The target is a lipocalin-like domain-containing protein from Bacteroidota: MNTMTHRFYTLFLYLALCTWATSCSKDKPAPTPEPTAEELILGKWYIHKITKPDGSVHEPANDCEKGSFYKFDDENEITSVNYYLDGDECQRSIGAGDFLLADNGKKLVVTTSDGVATTIDVLTLNESTLELKIEGDTIYLKKND

The starting design is an 82-residue minibinder: NLIQILESFFESFLRRRKGGDDDDDEEYVLLFHRLAKLVKKAQNAGKDDDKIFQAIQRAFYLLEQGKSPKEIEAEFKRILSQ

Modelled complex:
Amino acid sequence: MNTMTHRFYTLFLYLALCTWATSCSKDKPAPTPEPTAEELILGKWYIHKITKPDGSVHEPANDCEKGSFYKFDDENEITSVNYYLDGDECQRSIGAGDFLLADNGKKLVVTTSDGVATTIDVLTLNESTLELKIEGDTIYLKKND
Amino acid sequence: NLIQILESFFESFLRRRKGGDDDDDEEYVLLFHRLAKLVKKAQNAGKDDDKIFQAIQRAFYLLEQGKSPKEIEAEFKRILSQ
Repeated sequence: MNTMTHRFYTLFLYLALCTWATSCSKDKPAPTPEPTAEELILGKWYIHKITKPDGSVHEPANDCEKGSFYKFDDENEITSVNYYLDGDECQRSIGAGDFLLADNGKKLVVTTSDGVATTIDVLTLNESTLELKIEGDTIYLKKND
Repeated sequence: NLIQILESFFESFLRRRKGGDDDDDEEYVLLFHRLAKLVKKAQNAGKDDDKIFQAIQRAFYLLEQGKSPKEIEAEFKRILSQ
């Protein structure tokens, strides 16, 4: 059935006969497999904003706080660095833990050295965006090298 | 407890560091985390508390001498394996 070109002369015409000149679906995939959640989460993720359960939105208030991040390494360790102003001085608080992705990347389990584990919902994880839900707070993070 | 002693050593060390801020402090917080895990593992395995404390004291000495986290962790593991 040769429905001439509607405006999309090639969109519905992939009948397995892709004429040579129009490789029919542009699915000539050469791409490597999509990265796993474990590959995607590695590196530094800067805190962009936090939404509280009451709907309030908190963003870094200054250039110091904008540097706050979570970092996931390839040895399954997470560091968290929270920058804040104390007067004119940029101070910081640093934490560390082990992490594990579970439930096909939908859960992130962080265990501190005292053995306490916290389960975090992974709402979004792609090459540029990480969104985590922790005890009602939603933390929006961006990849920034 | 032994983990609190280890933590106290690292907090004292980090508090005394002047100018060592950014990546260096992250490295030492990670070292504390790794050593604390080893202490907990050793305690769960029934290792003698005196041996664990010896490892902690040695780690603190090496930390004050400016040894690298990798060297400190290696020596800590060596003592715990005795």

The site lies mostly on the target's strands. It includes nonpolar and aromatic side chains (F69, V81, Y83, I94), basic ones (K44, K71, R92) and an acidic stretch (E75, E77, D98), bordered by a loop carrying S113 and D114. The structures and outcomes described here all come from computational prediction, and none has been measured.

The binder starts with its second helix across this surface. Its D22 and D25 form salt bridges with target R92, while E26 rests against target F69 and V81, V29 against I94 and G95, and L30 against E77 and T79. Further along, binder H33 lies over target A96, G97, T112 and S113 and hydrogen-bonds to D98. Binder R34 pairs with target E75 and E77, K37 pairs with D98, and K40 hydrogen-bonds to the backbone of D114. Each round makes substitutions in the best design so far, called the template, and is compared with it.

Round 1 makes D21P and A36S, which together are expected to help a great deal. Binder D21, in the loop before the second helix, only grazes target R92, whereas the proline settles against target C64, G67 and Y83. Position 36 stays at the fringe of target S113. The pose shifts, bringing binder L14 onto target I94 and binder R17 into a backbone hydrogen bond with R92, though also near its like charge. Binder E26 leaves target V81, and binder H33 leaves T112 and S113. A rigid, nonpolar proline plausibly suits the new patch and steadies the loop, but its share cannot be separated from the serine's. This design becomes the template.

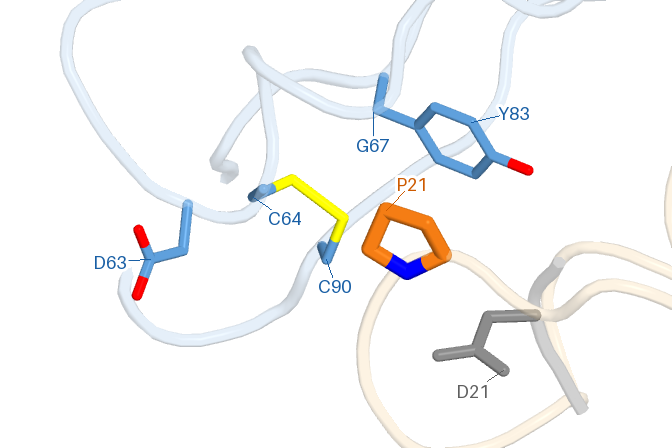
D21P near target C64, G67 and Y83, with the old binder laid onto the new pose, the old side chain in gray, the new one in orange and target residues in blue. In every panel, a dashed line is a polar contact in that particular model; the description keeps to bonds found in a majority of the models.

Round 2 combines D25M and S36K, and the pair is expected to hurt badly. In this template, binder D25 hydrogen-bonds to target Y83 and forms a salt bridge with R92. Methionine can do neither and simply leans on R92. Binder D23 takes over those polar contacts, but the loop loses its hold, with G20 giving up its backbone bond to target R92 and P21 leaving Y83. K36 comes to rest on target S113. Disruption around Y83 and R92 is a reasonable explanation, and both substitutions are dropped.

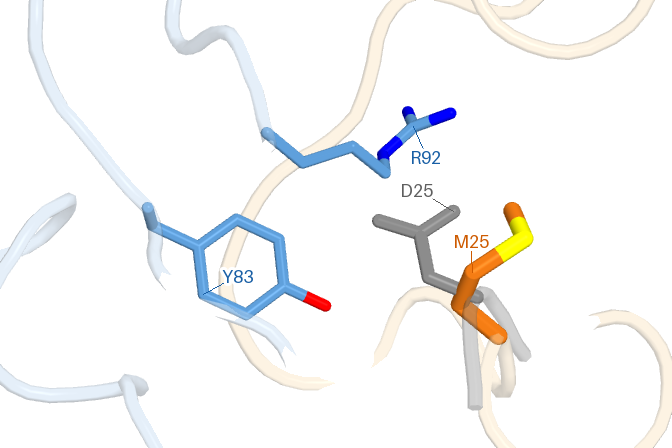
D25M beside target Y83 and R92, with the old binder laid onto the new pose.

In round 3 the substitutions are G20S and E26I, and they are expected to help. Binder position 20 keeps its backbone bond to target R92. Binder E26 had been lying against target F69 and K71, with salt bridges to K44 and K71. Isoleucine trades those charge pairs for a seat on F69, T79 and V81, a largely nonpolar patch that probably suits a branched hydrocarbon better than a carboxylate. The pose shifts again. Binder D22 now meets target F69 and hydrogen-bonds to Y83, while binder L14 and R17 lose the contacts they made in round 1. Both substitutions enter the template.

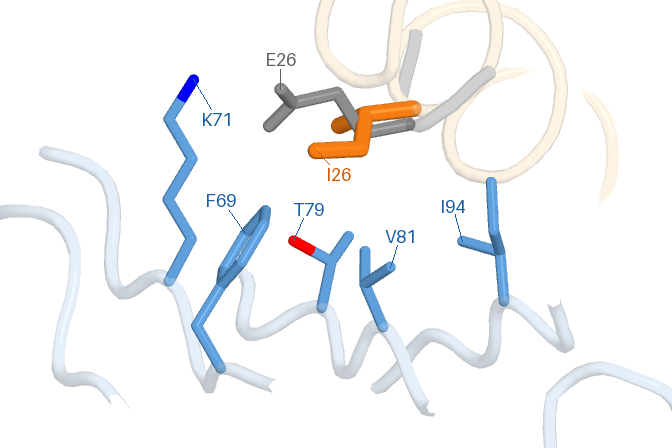
E26I among target F69, K71, T79, V81 and I94, with the old binder laid onto the new pose.

F10L and K37R, in round 4, are expected to hurt. Binder position 10, in the first helix, has no lasting target contact as either residue. Binder K37 lies along target D98 and S113 and forms a salt bridge with D98. Arginine keeps the bridge but not the close fit, and binder D22 sits less snugly on target Y83. The broad guanidinium group may fit less well here, or the smaller leucine may alter the binder's own packing. The template is unchanged.

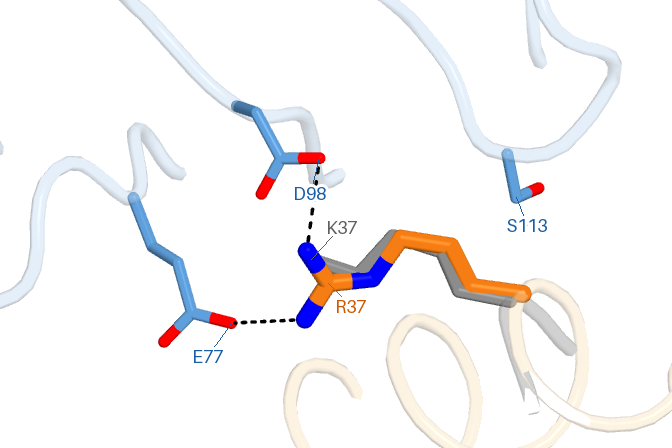
K37R with target E77, D98 and S113.

Round 5 pairs L2P with D25M, a combination expected to help. Binder position 2 is out of contact with the target before and after. Position 25 gives up its salt bridge with target R92, and the methionine spans R92 and I94, where a flexible nonpolar chain can cover both the arginine's stem and the isoleucine. Binder K18 gains a backbone bond to R92, while V29 loses touch with target G95 and H33 fits less closely against D98.

The contrast with round 2 may come from the template. D25 then supplied the hydrogen bond to target Y83, but D22 now does, so the aspartate has less to lose. The accompanying substitution also differs, so this remains an inference. L2P and D25M are carried forward.

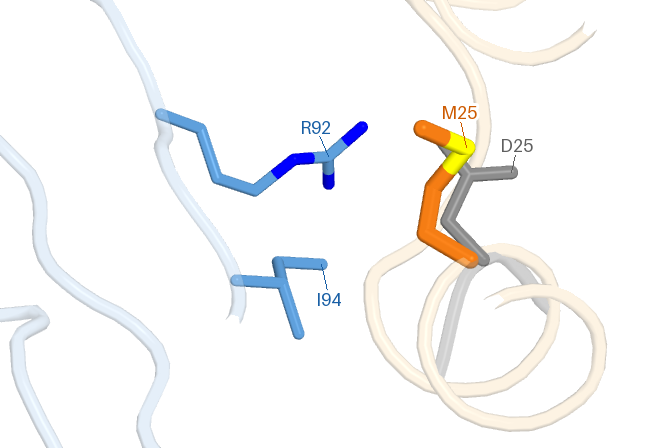
D25M next to target R92 and I94.

Round 6 brings G19K and D22E, which are expected neither to help nor to hurt. The lysine reaches from the binder's loop to a salt bridge with target E89. Binder E22 still meets target F69 and hydrogen-bonds to Y83, but the longer acid switches its salt bridge from R92 to K44. Binder D23 loses its bridges to target K44 and K71, and M25 slips off I94. Gains and losses appear to cancel, and the template stays.

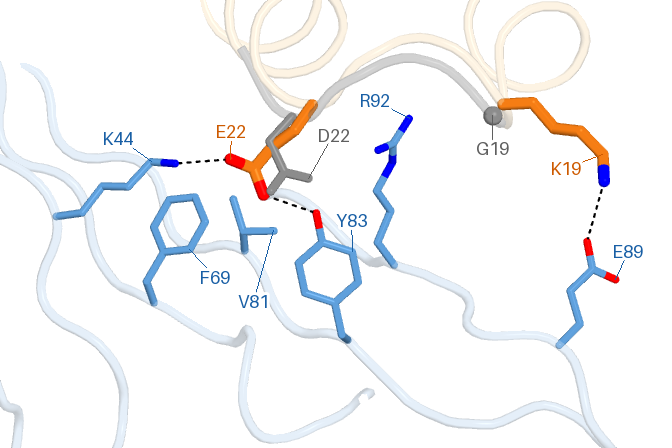
D22E and G19K with target K44, F69, Y83, E89 and R92.

With G19K and Q43A in round 7, no real change is expected. This time binder K19 only brushes target R92, as the glycine did, so its bridge to E89 is not dependable. Binder position 43 makes no lasting contact either way. Binder H33 moves closer to target D98, and K40 to S113 and D114, without evident benefit. Neither substitution is kept.

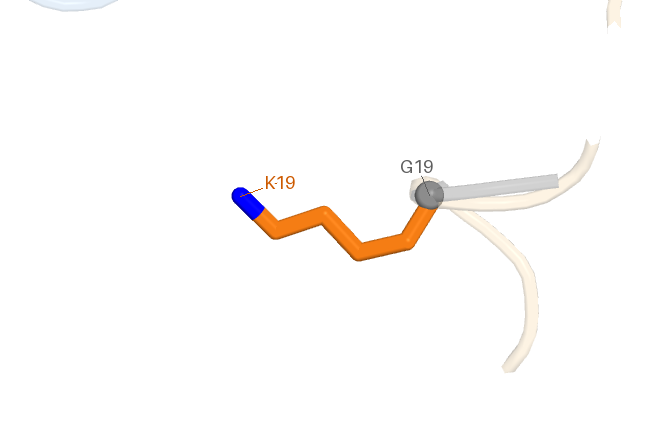
G19K, with no target residue close enough to be drawn.

Round 8 tries D22E with K40I, and the expected effect is neutral. Binder E22 again turns to target K44, with the same losses at binder D23 and M25. At position 40, a lysine that scarcely reaches target S113 and D114 becomes an isoleucine resting on D114. Nonpolar contact with an acidic loop residue probably offers little, and the template stands.

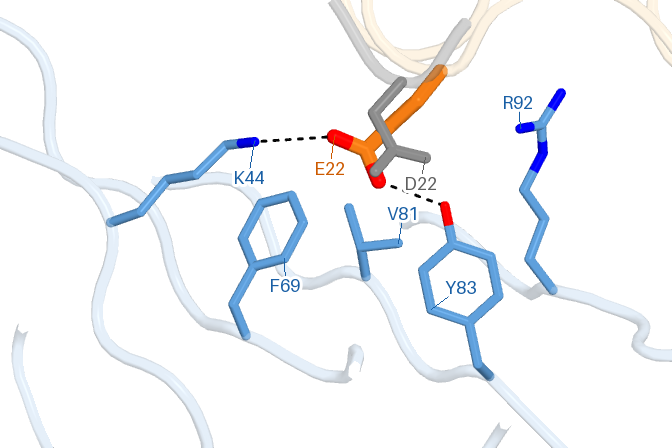
D22E among target K44, F69, V81, Y83 and R92.

E11D and D22E follow in round 9 and are expected to make little difference. Binder position 11 is away from the interface, which gives a clearer view of the glutamate. It once more keeps target F69 and the bond to Y83, trades R92 for K44, and costs binder D23 its salt bridges and M25 its contact with I94. Either acid seems acceptable at position 22, and the template retains aspartate.

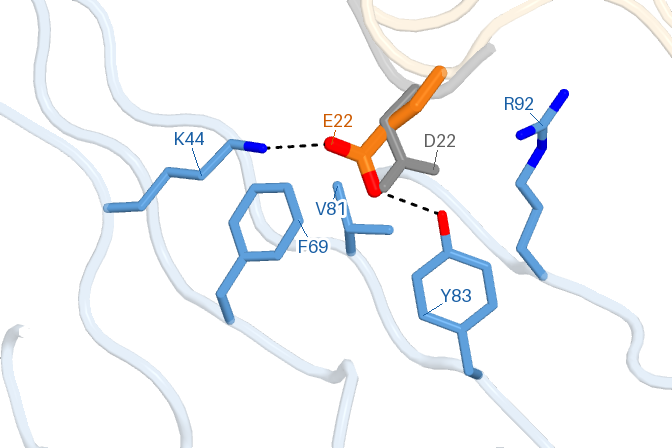
D22E and the surrounding target residues K44, F69, V81, Y83 and R92.

In round 10, L14E and P21D are expected to leave binding about where it is. Binder position 14 has no steady partner on the target, and position 21 only skims R92 as either residue. Binder S20 gains a hydrogen bond to R92 as K18 loses its backbone bond. The proline has already left the patch it found in round 1, which may explain why reversing it now costs nothing apparent. The design is set aside.

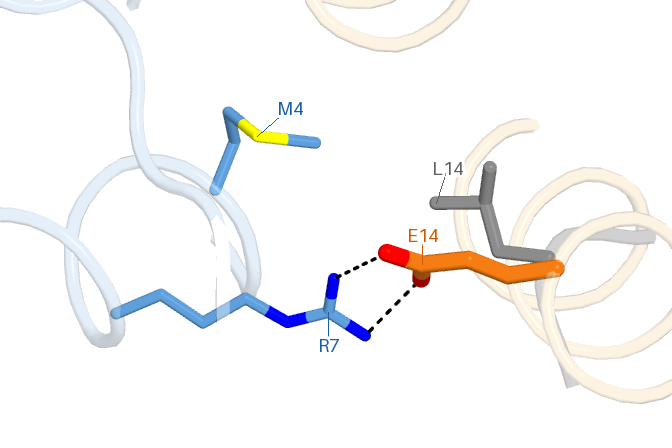
L14E with target M4 and R7.

Round 11 introduces I26L and F32K, and this pair is expected to hurt. Leucine at binder position 26 keeps target F69 and T79 but misses V81, and binder D23 loses its bridge to K71. Binder F32 only grazes target N2, and the lysine makes no lasting contact. Leucine branches further from the backbone than isoleucine and may fill the patch less well, though losing the phenylalanine could also disturb the binder itself. Both are rejected.

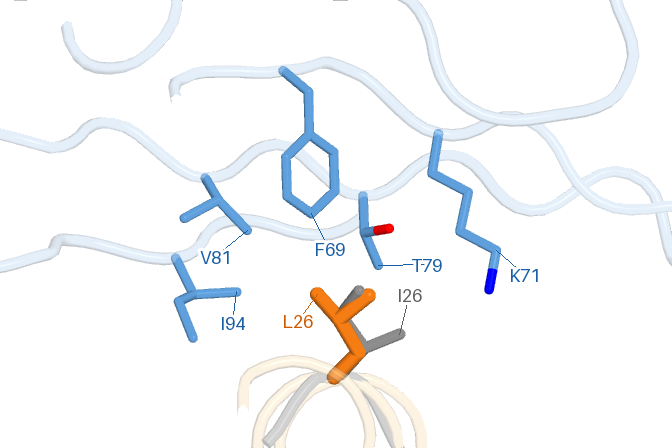
I26L among target F69, K71, T79, V81 and I94.

For round 12's K18E and S36K, neither gain nor loss is expected. Binder position 18 bonds to target R92 through the backbone, so the contact survives the charge reversal. K36 reaches target S113 and hydrogen-bonds to it. Binder K40 also closes on S113 and D114, while H33 leaves T112. Lysine at 36 is thus tolerated here, which suggests it was not the sole cause of the setback in round 2. The template remains as it is.

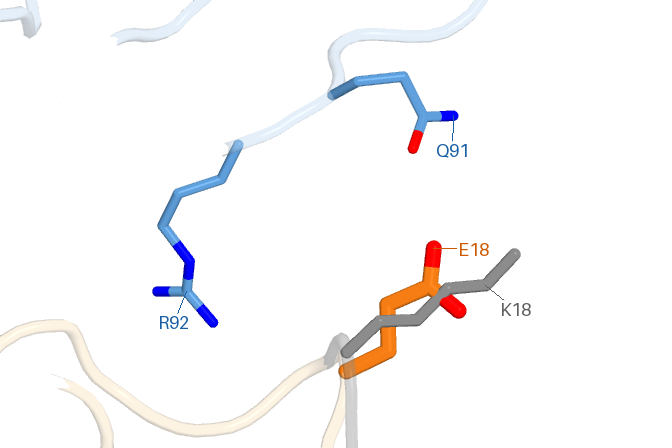
K18E near target Q91 and R92.

Round 13 joins H33M to S36K, and they are expected to hurt. Methionine at binder position 33 still covers target A96 and G97 and adds E77, but it loses T112, S113 and the histidine's hydrogen bond to D98. Binder K37 also loosens against D98. New salt bridges from binder K36 and K40 to target D114 do not make up the difference. Since S36K is tolerated in round 12, the likelier cause is the loss of histidine, whose flat ring can both cover small residues and donate a hydrogen bond. Neither substitution is adopted.

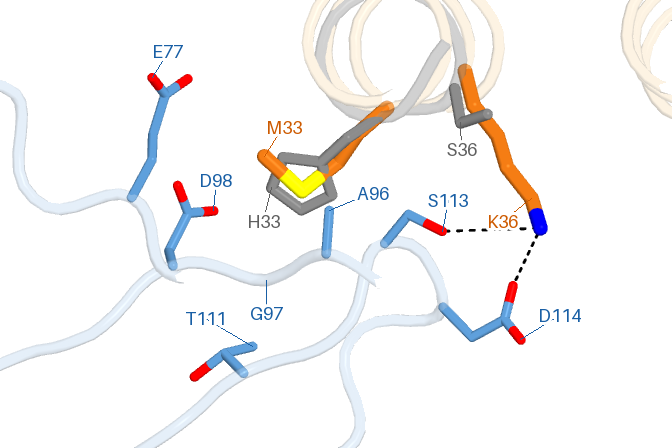
H33M and S36K with target E77, A96, G97, D98, S113 and D114.

R17E and V29A, in round 14, are expected to have no clear effect. Binder E17 makes a backbone bond to target R92, which the arginine hardly reached, and A29 still touches target I94 despite its smaller size. The pose shifts so that binder L14 meets target S93 and I94 and binder K18 pairs with E89, while M25 leaves I94. These new contacts may offset the smaller side chain, but the template is retained.

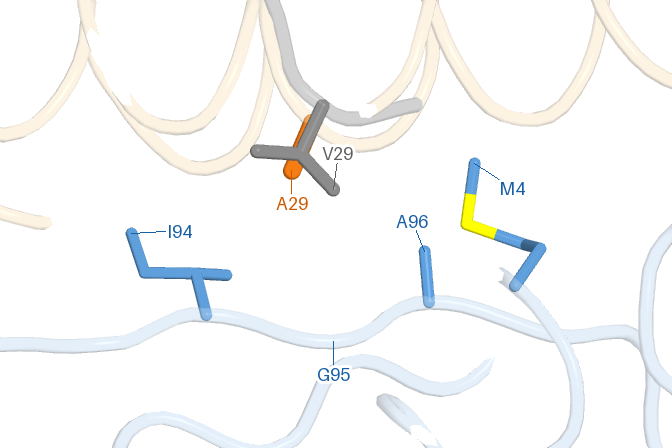
V29A beside target M4, I94, G95 and A96.

Round 15 makes R17W and K37D, which are expected to hurt severely. Binder R17 was only marginally in contact with target R92, while K37 paired with D98 and lay along S113. The new complex cannot be placed with confidence, so its contacts cannot be read. A short acid facing D98 could be repelled, and a bulky tryptophan could disturb the end of the first helix, but these are conjectures. The design is discarded.

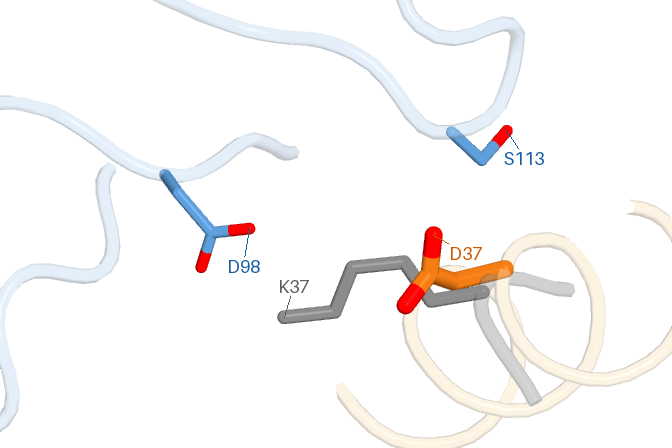
K37D with target D98 and S113.

I26L returns in round 16 alongside K37N, and a large penalty is expected. As in round 11, binder L26 misses target V81 and binder D23 loses K71. The shorter, neutral N37 hydrogen-bonds to target D98 but gives up the salt bridge and the contact with S113, although binder H33 draws closer to D98. Weakening two separate parts of the interface could account for the size of the effect. The template keeps I26 and K37.

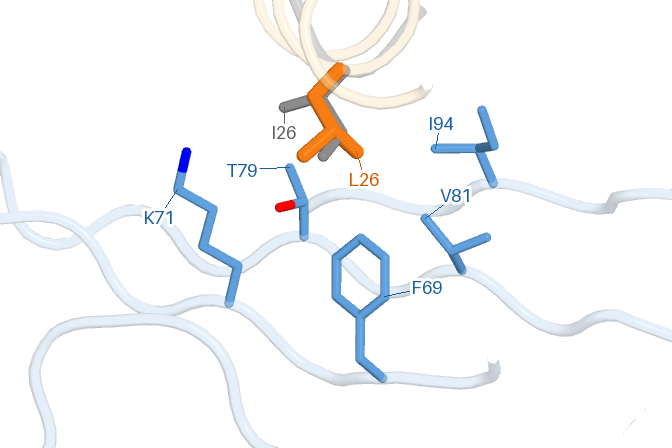
I26L with target F69, K71, T79, V81 and I94.

Round 17 tests K37E and K40H, with essentially no change expected. Binder E37 puts a like charge near target D98 but stays against S113, and binder H40 settles on S113 and D114. The contacts do not fully explain why this reversal is tolerated. The histidine may compensate, or staying against S113 may matter, since both R37 and N37 lose that contact. Either way, a positive charge at 37 is not an absolute requirement. The substitutions are not taken up.

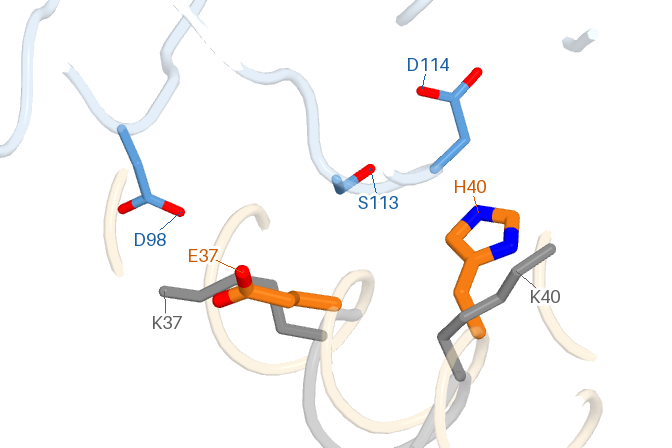
K37E and K40H with target D98, S113 and D114.

In round 18, V29T and F32Y are expected to be neutral. Threonine has much the same shape as valine and keeps binder position 29 on target I94. Binder Y32 loses the phenylalanine's faint contact with target N2, and binder K40 edges onto D114. Both positions appear to accept an added hydroxyl, and the template holds.

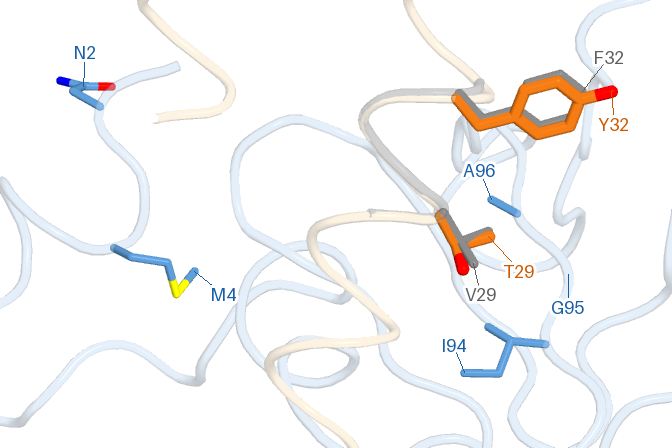
V29T and F32Y with target N2, M4, I94, G95 and A96.

The best design overall is the one from round 5, carrying L2P, G20S, D21P, D25M, E26I and A36S. It has a confidently modelled interface and is predicted to bind far better than the starting design. Its sequence is: NPIQILESFFESFLRRRKGSPDDDMIEYVLLFHRLSKLVKKAQNAGKDDDKIFQAIQRAFYLLEQGKSPKEIEAEFKRILSQ

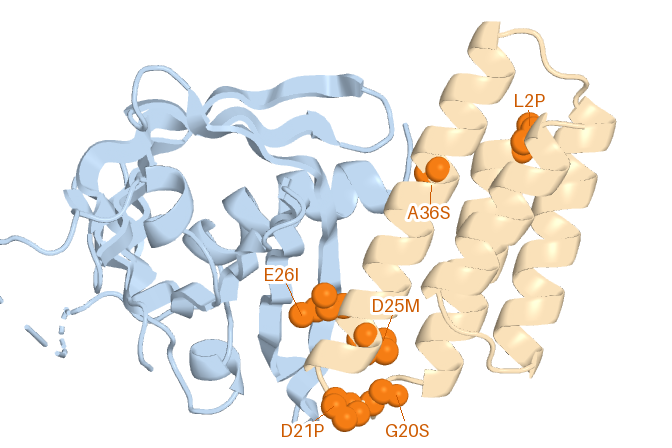
The whole final complex, with the target in pale blue, the binder in pale orange and the side chains that differ from the start as orange spheres.

For this target, the predictions favor a helix with a nonpolar middle and polar contacts on either side, though these preferences are inferred from paired substitutions. In the middle, binder position 26 does best as isoleucine, reaching target F69, T79 and V81. M25 covers target R92 and I94, and is favored in a template where position 22 already bonds to Y83. Position 29 accepts valine, threonine or alanine against target I94. L30, on target E77 and T79, is never varied.

Toward the start of the helix, the predictions favor an acid at binder position 22, either aspartate or glutamate, to hydrogen-bond to target Y83 and pair with a nearby base. In the best design, binder D23 pairs with target K44 and K71, and the preceding loop holds R92 through backbone bonds while tolerating varied side chains. In the other direction, the favored arrangement is histidine at 33, bonded to target D98, and lysine at 37, lying along D98 and S113, with the untested R34 facing E75 and E77.

The predictions argue against leucine at 26, methionine at 33, and arginine, asparagine or aspartate at 37, each of which appears only in designs expected to bind less well. Extra contacts from binder positions 19, 36 and 40 to the rim of the site bring no predicted gain in the later templates, and are not worth trading for the fit at 26, 33 and 37.